# Substitutions in a minibinder against a STAS/SEC14 domain-containing protein

The target is a STAS/SEC14 domain-containing protein from Flavobacteriaceae.

Target sequence: MLQITDIKRENVVVTVASGKLNQHDLEKIHPLIHSILEKGLKIRWYLEMNDFQGWHIEGLWKDFSKDVGHEKEYEKIALVGEKKWRKWAAQFMKPFCNAEIKYFDPDEKQEAKIWIESE

Starting minibinder: NEEDEKEVEEIMEKLFKKEMKIAKKLVKKAKKAGSVGYFLILMVIVGEFAFIMAKAEDEVEEEVRRRRHHQ

A model of the two together, with the target as the first chain:
């Protein structure tokens, strides 16, 4: 389940993911991101993963294919999660990433929140 | 233990290359979804594939250890 727990700047989304995530969880985030972009702001995303058990990725294209094409609008992403997950996440992001992304241990949540709000 | 670590690394490198090919195909499809959809799909893909790799690494480490201690 994905929970939206806080919005601290008009462009920061704070989310906590637990267990298995699905299409309905993504639908909670999509309108918030779209709203920020309509204001002409770039997105900062804090994502904490607790006991993450994967995504149901079937049908993913249908939900995102409705978006209007926009330029790259993410500037910072903080990922809080287990060390092995972060190691592989860094490897997979390497050929695709333009936003500034930092990875934090579960005991570094305060540091992640400070960083996501920093300049 | 160094031999076990090297064996695990070799197995995981082969798996990573296989998974990265699949991820690249998905990212290519995601580009048609626009900038908002693209980045969300990228984060989902990275999270899922990283999770698959982390779980597989645990399983491979256990299997390599078992082969040296069971019999």
């Amino acid at each position: 389940m994905l929970q939206i727990t806080d919005i601290k700047r008009e462009n920061v989304v704070v989310t906590v993911a637990s267990g298995k995530l699905n299409q309905h969880d993504l639908e909670k985030i999509h309108p918030l991101i779209h709203s920020i972009l309509e204001k002409g702001l770039k997105i900062r995303w804090y994502l904490e993963m607790n006991d993450f058990q994967g995504w149901h990725i079937e049908g993913l294209w249908k939900d995102f294919s409705k978006d209007v094409g926009h330029e790259k609008e993410y500037e910072k992403i903080a990922l809080v999660g287990e060390k092995k997950w972060r190691k592989w996440a860094a490897q997979f992001m390497k050929p695709f990433c333009n936003a500034e992304i930092k990875y934090f241990d579960p005991d570094e949540k305060q540091e992640a929140k400070i960083w996501i709000e920093s300049e | 233990n160094e031999e076990d670590e090297k064996e695990v690394e070799e197995i995981m490198e082969k798996l990573f290359k296989k998974e990265m090919k699949i991820a690249k195909k998905l990212v290519k499809k995601a580009k048609k979804a626009g900038s908002v959809g693209y980045f969300l799909i990228l984060m989902v893909i990275v999270g899922e594939f990283a999770f698959i790799m982390a779980k597989a690494e645990d399983e491979v480490e256990e299997e390599v250890r078992r082969r040296r201690h069971h019999q």

All structures and binding outcomes described here are computed predictions, not measurements.

## Phe16Asp

Binder Phe16, in helix 1, rests against target Trp88, Gln91 and Phe92. With aspartate in its place, predicted binding is far weaker than for the starting design, which remains the reference, the best design so far. The variant cannot be placed reliably on the target, so its contacts are unknown. A short, charged side chain is probably a poor replacement for a ring covering aromatic surface.

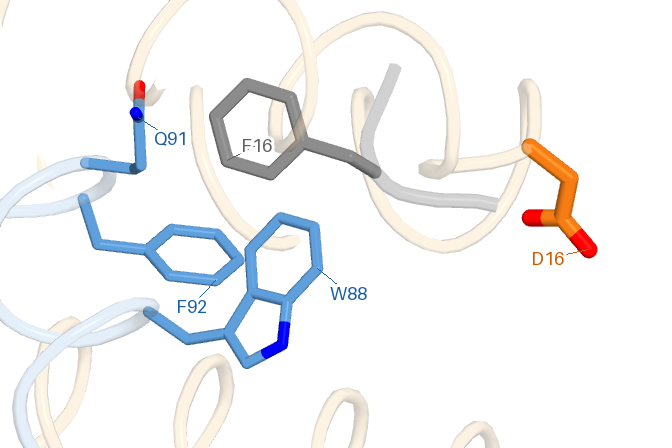
Phe16Asp is overlaid on the starting pose, with the old side chain gray, the new one orange, and target Trp88, Gln91 and Phe92 blue. Throughout, dashed lines are the polar contacts of just the one model drawn; the text follows the consensus of the predictions, so the two can differ.

## Val60Ala

Binder Val60, in helix 2, has no persistent contact with the target. Shortening it to alanine leaves predicted binding essentially unchanged, and the reference stands. Alanine makes no lasting contact either, which likely explains the indifference.

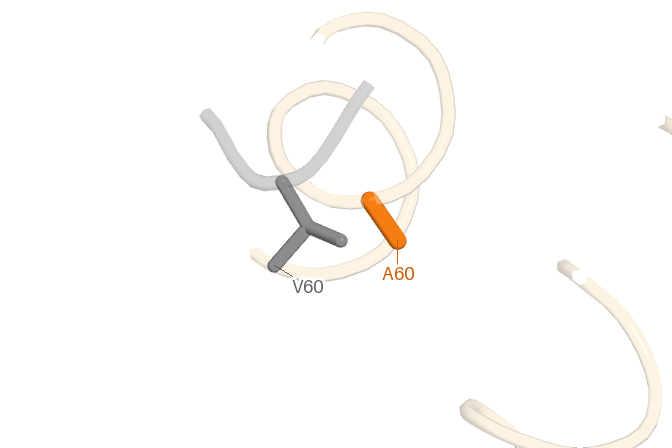
Val60Ala is shown with no target residue near enough to draw.

## Ile41Leu

In helix 2, binder Ile41 lies against target Leu60, Trp61 and Phe64. The leucine variant scores about level with the reference and is not kept. Leucine meets the same residues, while binder Phe39 gains contact with target Glu71 and Cys97. In this setting the two isomers appear to cover the hydrophobic patch similarly well.

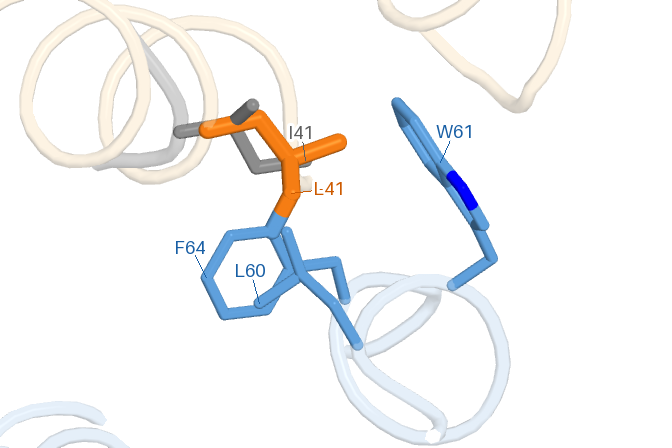
Ile41Leu is shown beside target Leu60, Trp61 and Phe64.

## Leu42Arg

Binder Leu42, in helix 2, touches target Met93 and Phe96. Predicted affinity is about the same with arginine, so leucine stays. Arginine loses Met93 but still touches Phe96 and hydrogen-bonds to its backbone, and binder Leu40 picks up target His30. The polar bond may offset the lost hydrophobic contact.

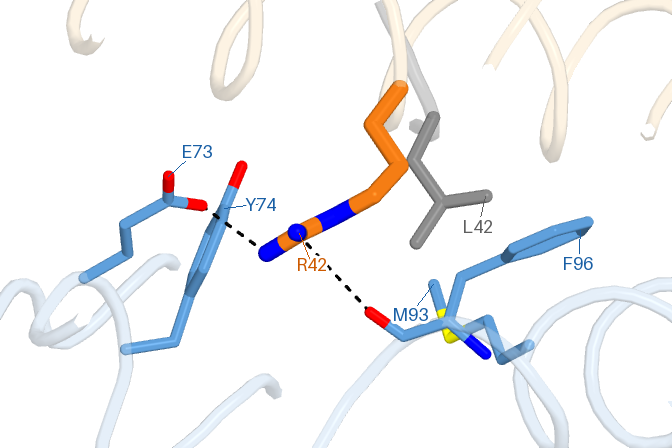
Leu42Arg appears with target Glu73, Tyr74, Met93 and Phe96.

## Lys29Val

Binder Lys29, in helix 1, leans on target Trp61. Valine makes no appreciable difference to predicted binding and is not adopted. It has no lasting target contact, and binder Ala23 and Val44 lose touch with target Phe92 and Leu60, respectively. These contacts seem to contribute little.

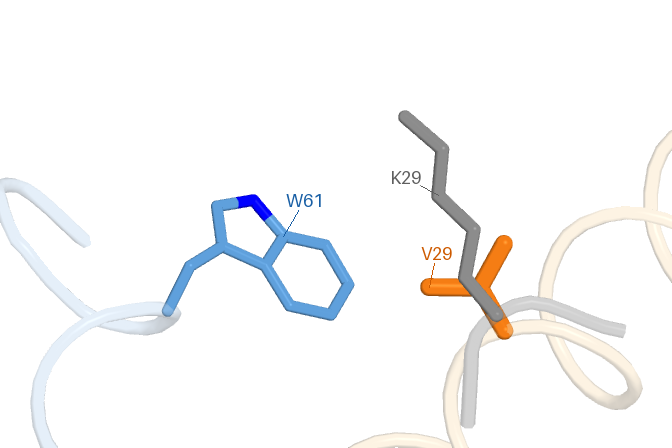
Lys29Val is drawn with target Trp61.

## Gly47Thr

Binder Gly47, in helix 2, hydrogen-bonds through its backbone to target Trp85. With threonine here, the variant comes out far ahead in the prediction and becomes the reference.

Thr47 fits against target Met49, Phe52 and Trp85 and hydrogen-bonds to Trp55, while binder Leu40 gains contact with target His30. Glycine probably leaves a small pocket empty. Threonine suits such a site, offering a methyl group to the nonpolar walls and a hydroxyl for hydrogen bonding.

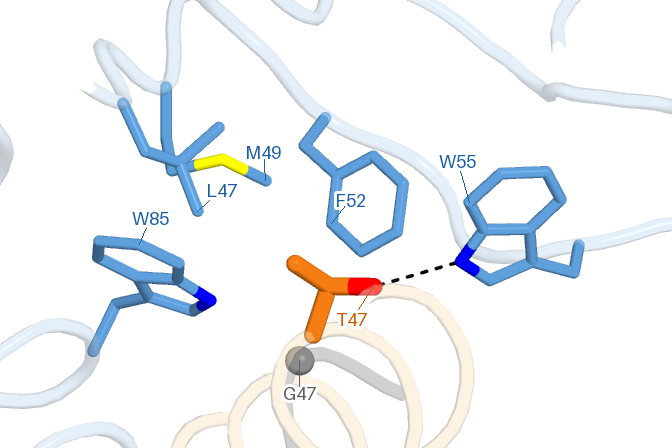
Gly47Thr is shown among target Leu47, Met49, Phe52, Trp55 and Trp85.

## Ala33Gly

Binder Ala33, near the end of helix 1, touches target Phe64. Replacing it with glycine lowers predicted affinity relative to the Thr47 reference, so alanine is retained. Glycine only grazes target Asp67 and Val68, although binder Val44 now reaches Phe64. The cost may come from the missing methyl group, from glycine's poor helix propensity, or from both.

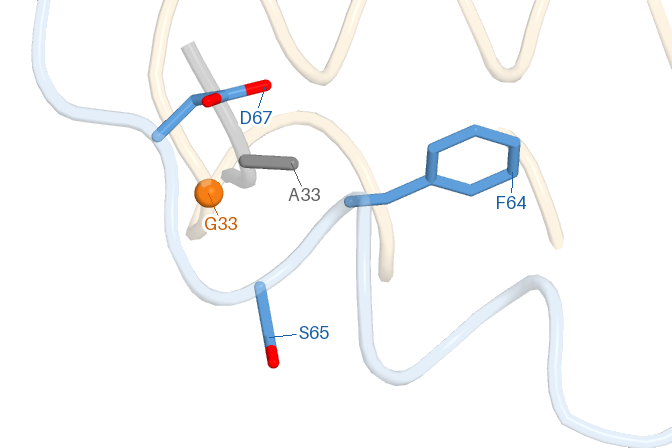
Ala33Gly appears with target Phe64, Ser65 and Asp67.

## Met20Arg

Binder Met20, in helix 1, lies across target Phe92, Pro95 and Phe96. Predicted binding is about unchanged with arginine, and the reference holds. Arginine keeps only a glancing contact with Phe92. The contacts do not explain why losing this much packing costs so little.

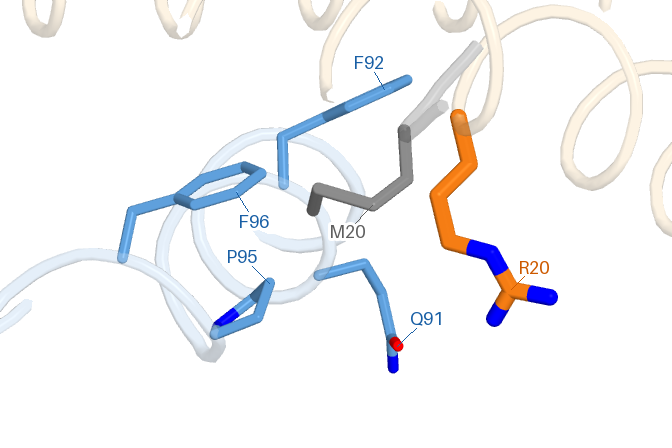
Met20Arg is drawn with target Gln91, Phe92, Pro95 and Phe96.

## Lys24Phe

One helical turn further on, binder Lys24 contacts target Phe96. The phenylalanine variant scores on a par with the reference and is set aside. Its ring reaches both Pro95 and Phe96, but binder Ser35 loses its hydrogen bond to the backbone of target His70. The gain and loss may cancel, or added packing here may be worth little.

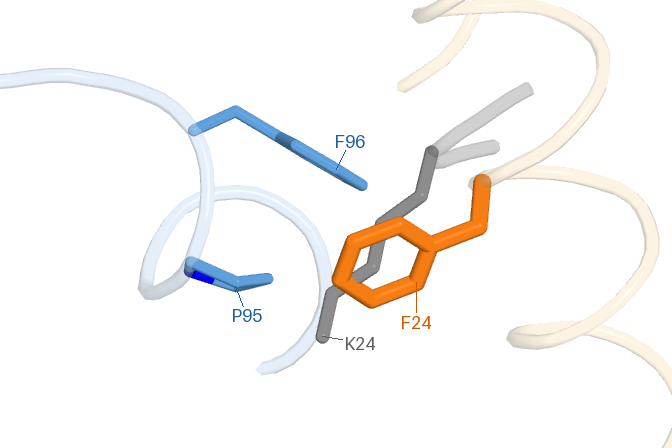
Lys24Phe is shown beside target Pro95 and Phe96.

## Met12Phe

Binder Met12, in helix 1, sits against target Trp88. Phenylalanine at this position greatly reduces predicted binding, and methionine stays. The new ring still contacts Trp88, so no lost partner accounts for the drop. Possibly flexible methionine adapts to the indole in a way that a rigid, bulkier ring cannot.

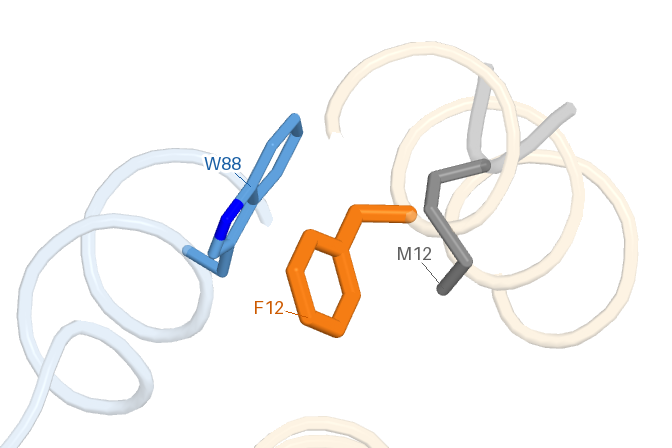
Met12Phe appears next to target Trp88.

## Glu57Arg

In helix 2, binder Glu57 rests on target Lys84, forms a salt bridge with Lys87 and hydrogen-bonds to Trp88. The arginine variant falls far behind in the prediction and is discarded.

Arg57 holds no stable target contact. The salt bridge from binder Glu61 to target Lys84 also disappears, as does the contact of binder Thr47 with target Met49. A positive charge facing these lysines is probably repelled, unsettling nearby interactions as well.

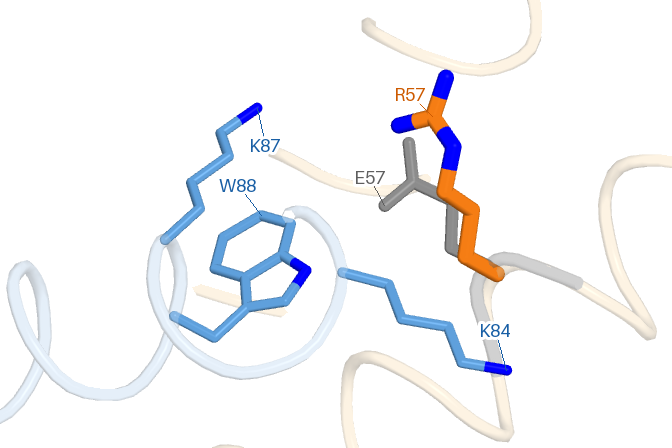
Glu57Arg is shown with target Lys84, Lys87 and Trp88.

## Phe49Ala

Binder Phe49, in helix 2, meets target Phe92. Truncation to alanine leaves predicted affinity much as it was, and the substitution is not carried forward. Alanine still touches Phe92, although binder Ala23 no longer does, and binder Leu40 and Ile41 lose target Phe64. The ring seems dispensable, perhaps because other binder residues also cover Phe92.

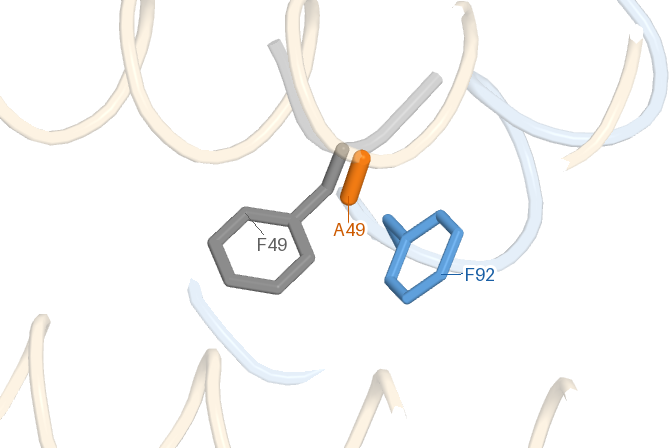
Phe49Ala is drawn beside target Phe92.

## Glu48Val

Binder Glu48, in helix 2, lies against target Trp55 and hydrogen-bonds to its backbone. Predicted binding is weaker with valine, so glutamate remains. Valine preserves the packing, but its side chain cannot hydrogen-bond, a likely source of the penalty.

Shifts elsewhere may contribute. Binder Ser35 trades its bond to the target His70 backbone for one to Asp67. Binder Val36 and Tyr38 gain target Phe64 and His70, respectively, while binder Ala33 and Leu40 lose Phe64 and His30.

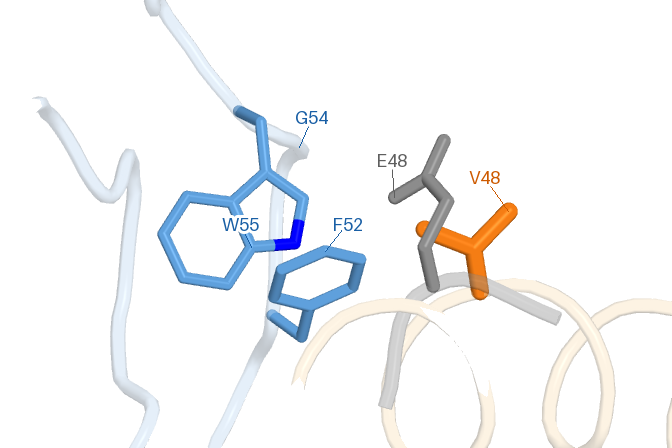
Glu48Val appears with target Phe52, Gly54 and Trp55.

## Val36Leu

Early in helix 2, binder Val36 nestles against target His30, Ile33 and His34. The leucine variant scores below the reference and is dropped. Leucine keeps Ile33 and His34 but loses His30; binder Phe39 also loses target Trp45, while binder Glu48 gains target Ile57. The longer side chain may nudge this end of the helix out of position.

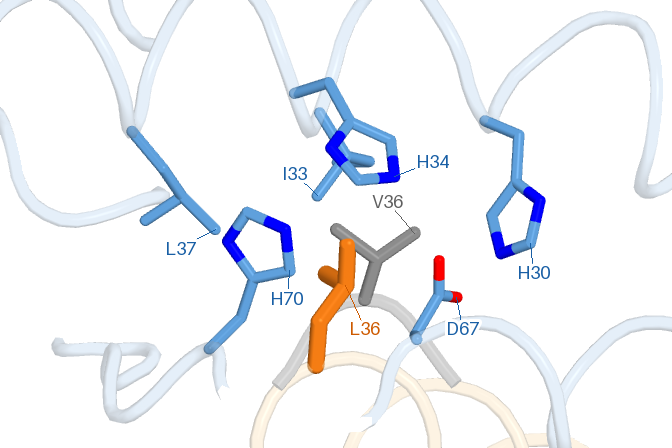
Val36Leu is shown with target His30, Ile33, His34, Leu37, Asp67 and His70.

## Met53Leu

Binder Met53, in helix 2, contacts target Trp88 and Phe92. Predicted affinity is lower with leucine, and the reference is retained. Leucine touches the same residues, so the contacts alone give no reason. Its branched shape may fit these rings less closely than the unbranched methionine chain.

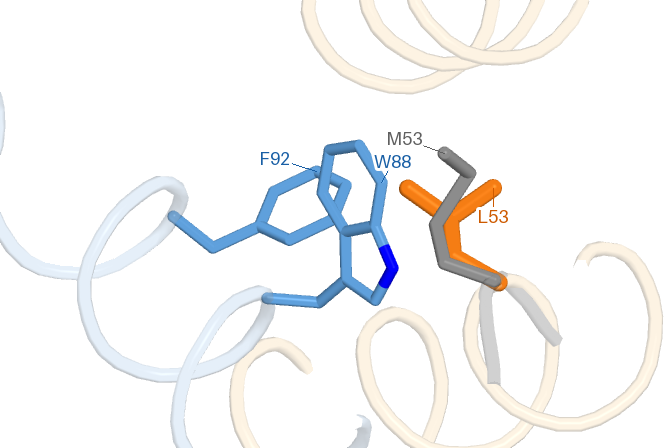
Met53Leu is drawn with target Trp88 and Phe92.

## Ile41Leu in the presence of Thr47

In the current reference, binder Ile41 touches target Trp61 and Phe64. Leucine improves predicted binding, and this variant becomes the reference. Leu41 keeps the same partners, while binder Ser35 gains a hydrogen bond to target Glu73.

Because the same substitution is neutral in the starting design, its benefit appears to depend on context. Thr47 may seat helix 2 slightly differently, allowing leucine's shape or the added bond to count.

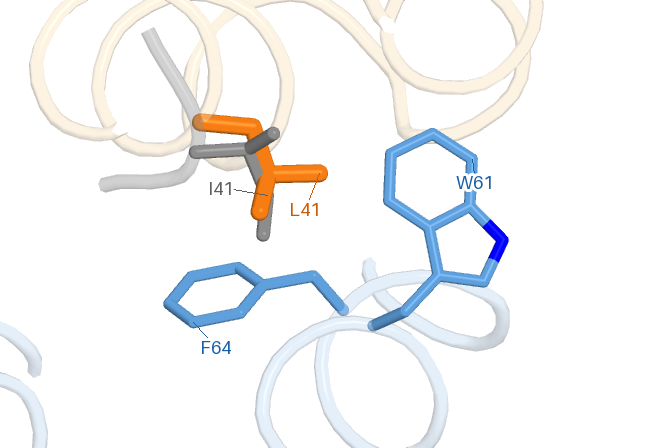
Ile41Leu is shown next to target Trp61 and Phe64.

## Ile41Leu + Gly47Thr

The best design overall carries Ile41Leu + Gly47Thr. Its predicted binding is far stronger than that of the starting design, and its interface is modelled with confidence.

Final sequence: NEEDEKEVEEIMEKLFKKEMKIAKKLVKKAKKAGSVGYFLLLMVIVTEFAFIMAKAEDEVEEEVRRRRHHQ

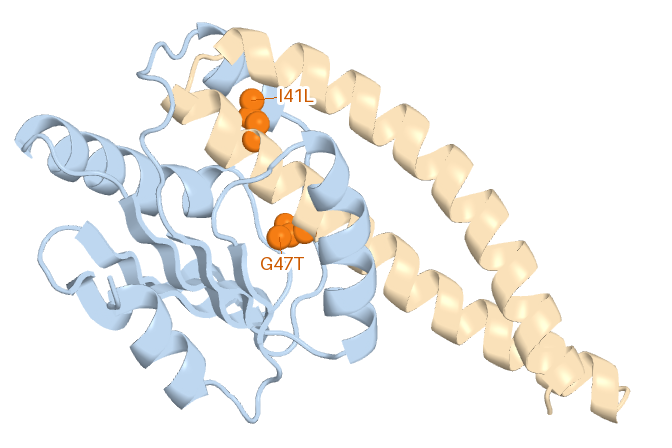
The final complex shows the target in pale blue and the binder in pale orange, with the Ile41Leu + Gly47Thr side chains as orange spheres.

## What the target wants from a binder

The predictions favor a binder that lays helix 2 along the target's hydrophobic, largely aromatic surface, with helix 1 helping to cover Trp88 and Phe92. The clearest gain comes from threonine at binder position 47, which packs among target Met49, Phe52 and Trp85 and hydrogen-bonds to Trp55. With that threonine present, leucine is preferred to isoleucine at position 41.

Around target Trp88, the predictions favor an aromatic ring at binder position 16 and flexible methionines at 12 and 53. They also favor glutamate at 57, facing target Lys84 and Lys87, and at 48, bonding to the Trp55 backbone. Compact nonpolar residues, alanine and valine, suit positions 33 and 36.

The changes to avoid are a negative charge at 16, a positive charge at 57, extra bulk at 12 or 36, branching at 53, glycine at 33 and loss of the hydrogen bond at 48. Binder positions 20, 24, 29, 42, 49 and 60 each tolerate the one substitution tried, with little effect on predicted binding.